Stepwise redesign of an antibody Fv against a bacterial EVE domain-containing protein

The target was an EVE domain-containing protein from Bacteria, and the binder was an antibody Fv made of a VH and a VL chain. Structures and the effects of sequence changes alike were inferred from a model's predictions, not measured. Residues were numbered sequentially along each chain. Binder residues carry the prefix VH or VL; all others belong to the target.

Target sequence: MSAYWAFLADPASYGWDDLVRETRAVWDGVRNAAAQRNMQRCEKGDEVLIYHTAPDKAAIGIARVVRTAYPDPNNDKLVVVDIEPVRPLERPIPLAEMKADDVLKDMSFVRMPRVAVQPITAQQWKRILKLGG
Starting design: VH: EVQLQESGPSLVKPSQTLSLTCSVTGDSVTKRILSWIRKFPGNKLEYMGYITRTGITNYHPSLKSRISITRDTSKNQYYLQLNSVTTEDTATYYCASNGLDVWGAGTTVTVSS VL: DIVLTQSPATLSVTPGDSVSLSCRASQSIGRYLHWYQQKSHESPRLLIKYASISLSGIPSRFSGSGSGTDFTLSINSVETEDFGMYFCQQAADIILTFGGGTKLEIK

Backbone model:
Amino acid sequence: MSAYWAFLADPASYGWDDLVRETRAVWDGVRNAAAQRNMQRCEKGDEVLIYHTAPDKAAIGIARVVRTAYPDPNNDKLVVVDIEPVRPLERPIPLAEMKADDVLKDMSFVRMPRVAVQPITAQQWKRILKLGG
Amino acid sequence: EVQLQESGPSLVKPSQTLSLTCSVTGDSVTKRILSWIRKFPGNKLEYMGYITRTGITNYHPSLKSRISITRDTSKNQYYLQLNSVTTEDTATYYCASNGLDVWGAGTTVTVSS
Amino acid sequence: DIVLTQSPATLSVTPGDSVSLSCRASQSIGRYLHWYQQKSHESPRLLIKYASISLSGIPSRFSGSGSGTDFTLSINSVETEDFGMYFCQQAADIILTFGGGTKLEIK
Repeated sequence: MSAYWAFLADPASYGWDDLVRETRAVWDGVRNAAAQRNMQRCEKGDEVLIYHTAPDKAAIGIARVVRTAYPDPNNDKLVVVDIEPVRPLERPIPLAEMKADDVLKDMSFVRMPRVAVQPITAQQWKRILKLGG
Repeated sequence: EVQLQESGPSLVKPSQTLSLTCSVTGDSVTKRILSWIRKFPGNKLEYMGYITRTGITNYHPSLKSRISITRDTSKNQYYLQLNSVTTEDTATYYCASNGLDVWGAGTTVTVSS
Repeated sequence: DIVLTQSPATLSVTPGDSVSLSCRASQSIGRYLHWYQQKSHESPRLLIKYASISLSGIPSRFSGSGSGTDFTLSINSVETEDFGMYFCQQAADIILTFGGGTKLEIK
């Protein structure tokens, strides 16, 4: 049974277009302790929503975990995971739409935008796919 | 916040190599995909190519025989080299990061005798 | 190469007018289309991403629409600061391409 995650990306730093161009990314630079614990919980095959922070403020695409947590080669006190892009959403989902949706408004990343790796429930994931395709 | 600034000569003679530098502040070159773009007289933009975080490059096919994009992690800089220039290479050259969210100010290069 | 054709090449308007700028792709690019503004002596500025995402920090009079091959940038009630060049750019291919641009100028 796959888990579902939101990875929050600053598009000026590294975003969906970059992930597509590299075809596989080491997802690094995550320092928040709760986000680090979440990364350690990621398993191969887990599905990932790529969400772009400001100025975009929208969910853009779907990726998949392809390597579980391992030490960051540039900071051995942190872990990283590897992800690959799966597909863009057919329609980006703006943050404002998620905040207005009865199911999605309660997503942890909508409530806590400072935590860059956060879980999505199966019910929330199903709703994301219904809105974004 | 990341900032990009191009630098290099404003005048290059035909058949020489054009060499430009993109200096980065606010982040490491090892954490960014960097593209070079140029704007010709007449306002046409051409995407020249990019270098990934691991140093892999991809170039526009029309330029691949003459272009090189490199970086120096110790200086936190990217470089563009364009060999065997002609007057048709006269343009304003920009470096831009990632999905072209952040651009440098641009540097104008004239290729003339 | 994916060719992007922008029209019109030049659009002369009076401040307060509402305008639409067209970008057409030679093959379907889904929603992988971004819009840029470039004023004289400035670098390009990103306005709209993924055809229709309104970016924070960009005036709300700018909006984008379309998917597949036909895309539109709309400016409701043009202001004097809006005059300049507008480019579309596709991000569907690993080698990006730009449209030829539309010059928005004062009538």

In the starting model, VH lay over the loop P11 to Y14 and the helix residues D18, R21 and E22. There VH R53 formed salt bridges with E22 and D28, VH Y50 packed against R21, and VH D101 sat near D56, a like charge. VL covered W16 and D17, the P55/D56 loop and the stretch from P88 to P92. VL Y32 hydrogen-bonded to W16, VL Y50 to D17, and VL L55 packed on P55 and D56. This design was the first reference, and each step was compared with the best design so far.

With VH R53P/VL S56N in place, the target was predicted to be engaged far worse than by the reference, which was kept. VH R53, in CDR-H2, had bridged E22 and D28 and packed on Y14; VL S56, in CDR-L2, had hydrogen-bonded to the backbone of P55. The variant gave no reliable pose, so its new contacts cannot be described. Proline has no charge to offer the two acids, which probably contributed, but the two edits were not separated.

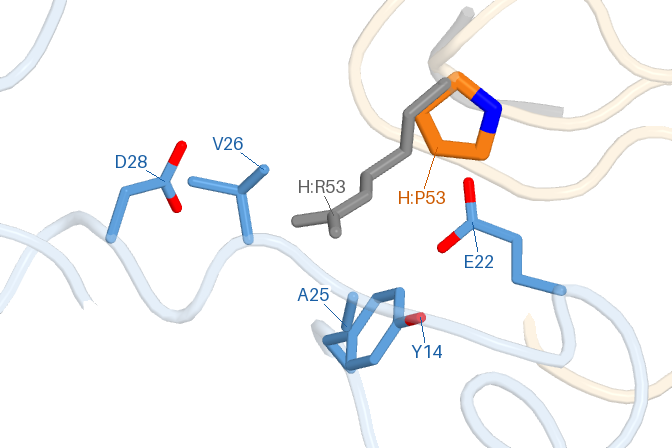
VH R53P in close-up, with the old side chain in gray, the new one in orange and target residues Y14, E22, A25, V26 and D28 in blue. Each close-up shows one of several predicted models, with close polar atoms joined by dashes; only those that persist from model to model count as bonds in the text.

The binder was next changed by VH D101Y, in CDR-H3. What followed for binding was a predicted enhancement, and the edit was carried forward. The aspartate had packed on P11 and A12 with its charge close to that of D56. The tyrosine kept both neighbors, added packing on P55 and D56, and hydrogen-bonded to D56. Replacing a like charge with a larger, neutral, polar ring plausibly explains the gain.

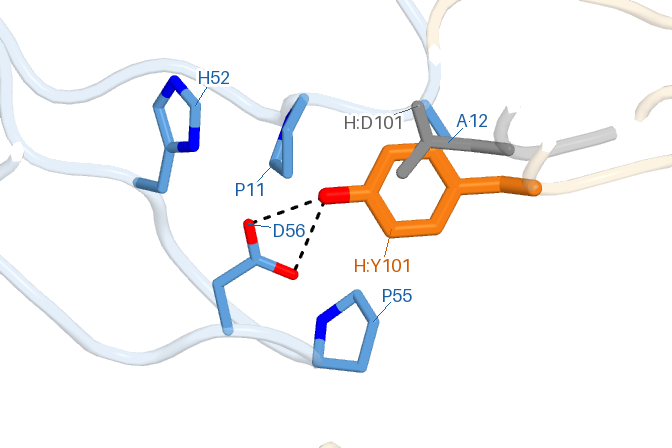
VH D101Y in close-up, with target residues P11, A12, H52, P55 and D56.

In comparison to the new reference, the binder carrying VL R31K/VL Y50P showed a predicted loss of affinity for the target, and the edits were dropped. In CDR-L1, VL K31 still packed on R91, as the arginine had. In CDR-L2, VL Y50 had hydrogen-bonded to D17 and packed on H52, I60 and P92; the proline kept only P92. The smaller side chain, unable to replace the tyrosine's hydrogen bond, may account for the loss, though the edits came together.

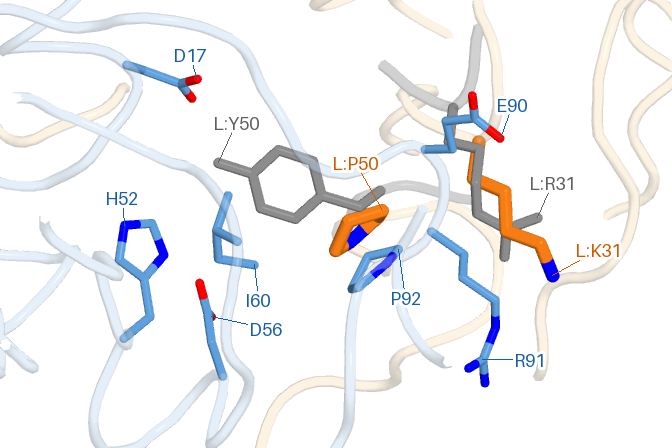
VL Y50P and VL R31K in close-up, with target residues D17, H52, D56, I60, E90, R91 and P92.

If VH Y50E/VL Y50L/VL S56W were made, binding of this binder to the target would probably be severely compromised; the reference stood. VH Y50 had packed on R21, VL Y50 had held D17, H52, I60 and P92, and VL S56 had bonded to the P55 backbone. No dependable pose emerged for the variant. Leucine cannot form the hydrogen bond that VL Y50 gave D17, one possible cause among three edits.

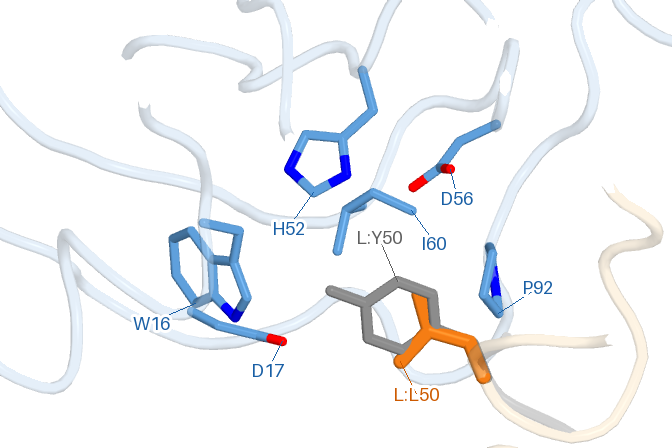
VL Y50L laid onto the earlier design's pose, with target residues W16, D17, H52, D56, I60 and P92.

With VH Y50T/VH Y101F/VL I53Y in place, the target was predicted to be engaged worse than by the reference, and none of the edits was kept. VH T50 made only slight contact with R21. VH F101 lost its packing on P11, A12, P55 and D56 and its hydrogen bond to D56. VL Y53, in CDR-L2, still packed on A58 and P92 but no longer on D56. Phenylalanine lacks the hydroxyl needed for the bond to D56, a likely part of the loss, but the shares of the three edits remained unknown.

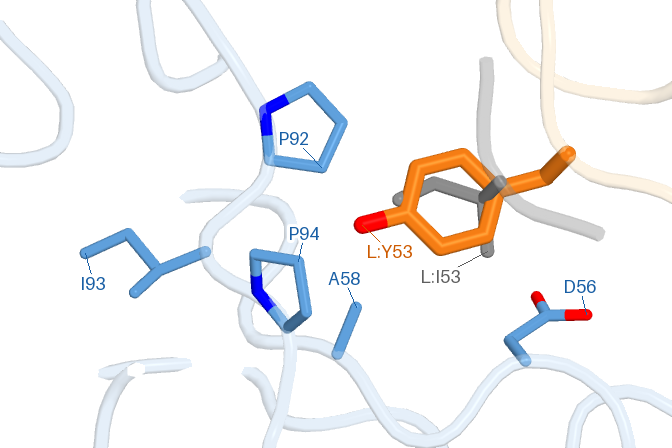
VL I53Y, from the triple edit, in close-up with target residues D56, A58, P92, I93 and P94.

The binder was then changed by VL I53Y alone. What followed for binding was a predicted impairment, and the isoleucine stayed. The tyrosine in fact packed on D56, A58, P92 and P94 and hydrogen-bonded to the backbones of D56 and K57. Elsewhere, VL Y32 lost its hydrogen bond to W16 and VL Y50 its packing on H52. The larger ring may have cost more around it than it gained locally.

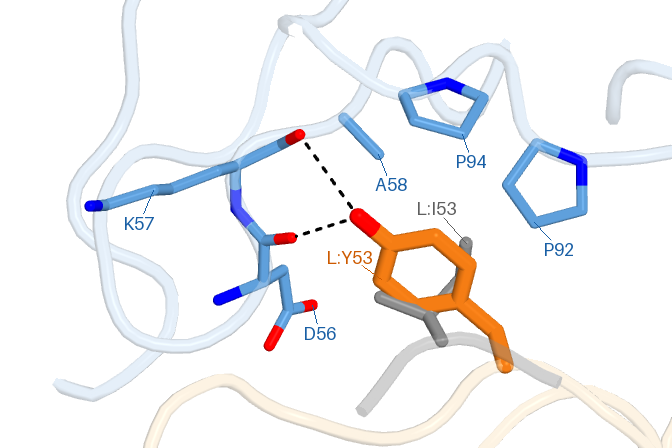
VL I53Y as a single edit in close-up, with target residues D56, K57, A58, P92 and P94.

In comparison to the reference, the binder carrying VH R32T/VL Y32R/VL K49I showed a large predicted loss of affinity for the target, and the reference was retained. VH R32, in CDR-H1, had hydrogen-bonded to the backbone of A12 and packed on S13; the threonine held nothing steadily. VL R32 lost the bond to W16 and kept slight contact with P88. VL K49, a framework residue, had touched D17 and D56 only lightly, and the isoleucine just grazed D56. Lost polar contacts probably mattered, but the edits were not isolated.

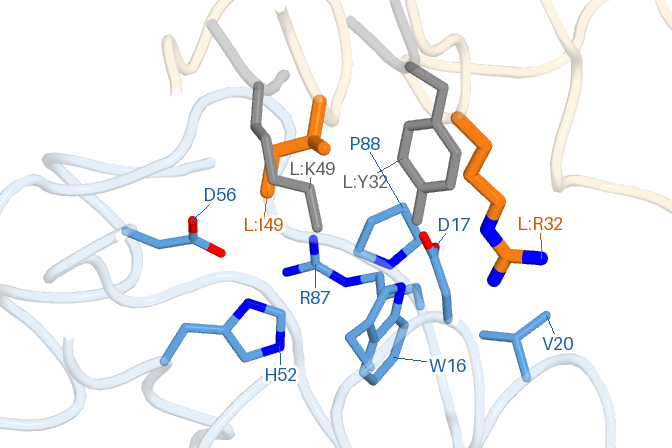
VL Y32R and VL K49I in close-up, with target residues W16, D17, V20, H52, D56, R87 and P88.

If VH Y50W/VL R31F were made, binding of this binder to the target would probably be improved; both edits passed into the reference. VH W50 packed on R21 just as the tyrosine had. VL R31 had packed only on R91, whereas VL F31 packed on I60, P88, E90, R91 and P92. Exchanging a positive charge near R91 for an aromatic ring was a plausible source of the gain, though neither edit was tested alone.

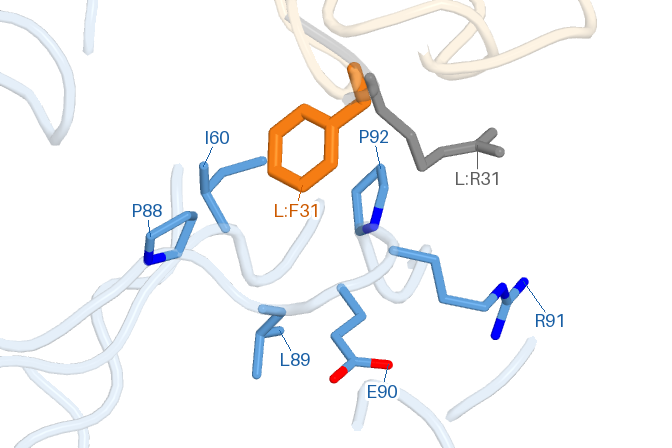
VL R31F in close-up, with target residues I60, P88, L89, E90, R91 and P92.

With VH W50Y/VH G99N/VL A91S in place, the target was predicted to be engaged better than by the reference, and all three edits were adopted. VH Y50 returned and again packed on R21. VH G99, in CDR-H3, had held nothing steadily; the asparagine hydrogen-bonded to D18 and to the backbone of P11. VL S91, in CDR-L3, only grazed D17, as the alanine had. The new polar side chain of VH N99 probably helped, but the edits were not separated.

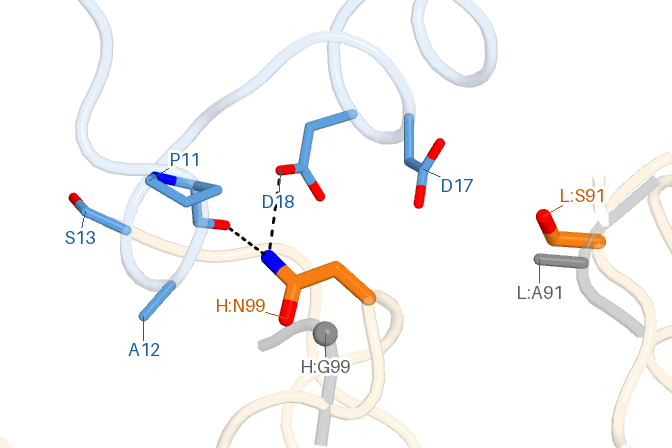
VH G99N and VL A91S in close-up, with target residues P11, A12, S13, D17 and D18.

The binder was changed by VH R53L/VL F31L/VL Y50I. What followed for binding was a severe predicted impairment, and the reference was unchanged. VH R53 had held E22 by a salt bridge, VL F31 had covered I60 and P88 to P92 except L89, and VL Y50 had hydrogen-bonded to D17. The variant settled into no trustworthy pose. Leucine cannot replace the salt bridge to E22, which may have contributed alongside the other edits.

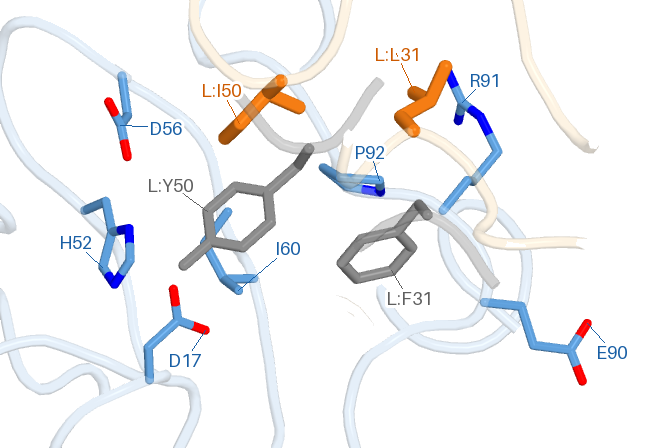
VL F31L and VL Y50I in close-up, with target residues D17, H52, D56, I60, E90, R91 and P92.

In comparison to the reference, the binder carrying VH R32Y showed a predicted loss of affinity for the target, so the arginine was kept. VH Y32 still packed on S13 but lost the hydrogen bond to the A12 backbone. Nearby, VH I33 lost its packing on R21 and VH N99 its packing on D18. The missing hydrogen bond was the likeliest direct cause.

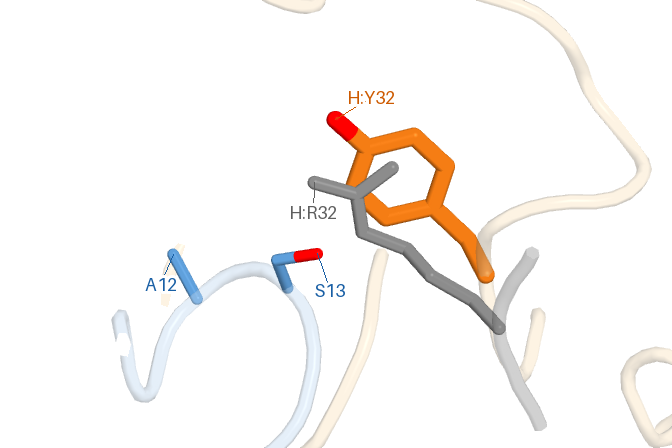
VH R32Y in close-up, with target residues A12 and S13.

If VL Y32T were made, binding of this binder to the target would probably be compromised; the tyrosine was retained. It had packed on W16 and P88 and hydrogen-bonded to W16, while the threonine held no steady contact. New hydrogen bonds from VH N98 to D18 and R21 did not make up for this. The threonine was probably too small to fill the tyrosine's place.

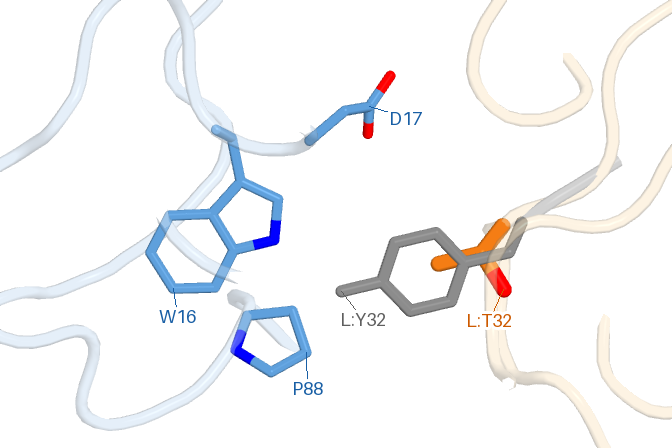
VL Y32T in close-up, with target residues W16, D17 and P88.

With VH R32Y/VH Y101F/VL F31W in place, the target was predicted to be engaged far worse than by the reference, and the edits were discarded. VL W31 kept every contact of the phenylalanine and added packing on L89 and hydrogen bonds to the backbones of L89 and E90. VH Y32 again lost the A12 bond, and VH F101 lost the bond to D56 and packing on P11. Those lost hydrogen bonds may have outweighed the gains around VL W31.

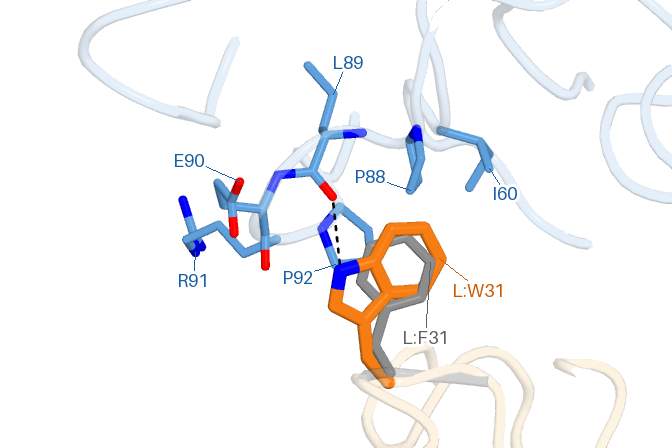
VL F31W in close-up, with target residues I60, P88, L89, E90, R91 and P92.

The binder was changed by VL L55R, in CDR-L2. What followed for binding was a severe predicted impairment, and the leucine stayed. The arginine packed on P55 but no longer on D56, and formed no salt bridge with that acid. VH N99 also lost its packing on D18. Replacing a greasy side chain with a charged one may have hurt the packing, yet these few changes do not fully explain so large a loss.

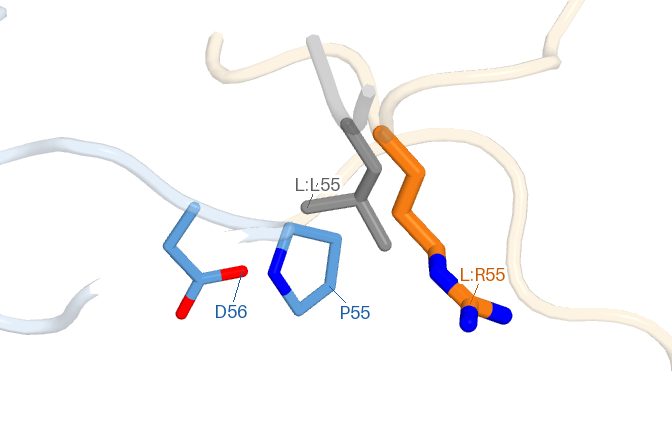
VL L55R in close-up, with target residues P55 and D56.

The overall best was therefore the design from the ninth step, predicted to bind far better than the start. It differed from the start by VH G99N, VH D101Y, VL R31F and VL A91S.

Final design: VH: EVQLQESGPSLVKPSQTLSLTCSVTGDSVTKRILSWIRKFPGNKLEYMGYITRTGITNYHPSLKSRISITRDTSKNQYYLQLNSVTTEDTATYYCASNNLYVWGAGTTVTVSS VL: DIVLTQSPATLSVTPGDSVSLSCRASQSIGFYLHWYQQKSHESPRLLIKYASISLSGIPSRFSGSGSGTDFTLSINSVETEDFGMYFCQQSADIILTFGGGTKLEIK

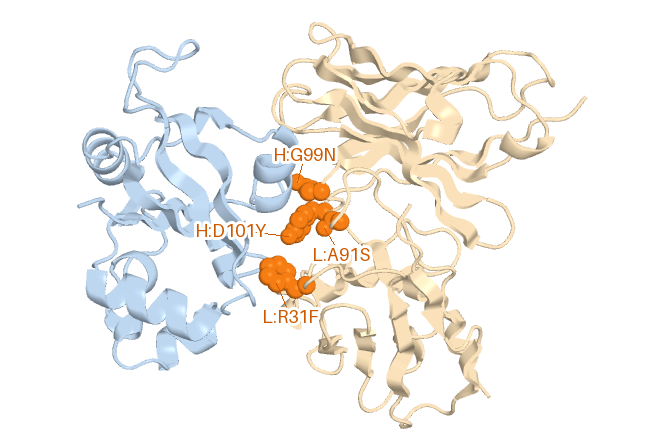
The whole final complex, with the target in pale blue, the binder in pale orange and the side chains that differ from the start as orange spheres.

Taken together, the predictions favored a binder that matched this target's mix of acids, prolines and exposed backbone. The clearest lessons came from single edits. At VH 101, beside P55 and D56, a tyrosine was favored over an acid. VH 32 favored an arginine that could hydrogen-bond to the A12 backbone, and VL 32 a tyrosine against W16 and P88. VL 53 favored isoleucine over tyrosine, even though the tyrosine made more contacts, and VL 55 favored leucine over arginine.

Other lessons were less certain, because the edits came together. An aromatic residue at VH 50 against R21, an arginine at VH 53 facing E22, an asparagine at VH 99 near D18, a phenylalanine at VL 31 over P88 to P92, a tyrosine at VL 50 reaching D17 and a serine at VL 56 beside P55 all belonged to the best design, but none was proven alone. The predictions advised against placing an acid near D56, giving up the polar contacts to A12, D17 and E22, or judging an edit by its own new contacts without checking its neighbors.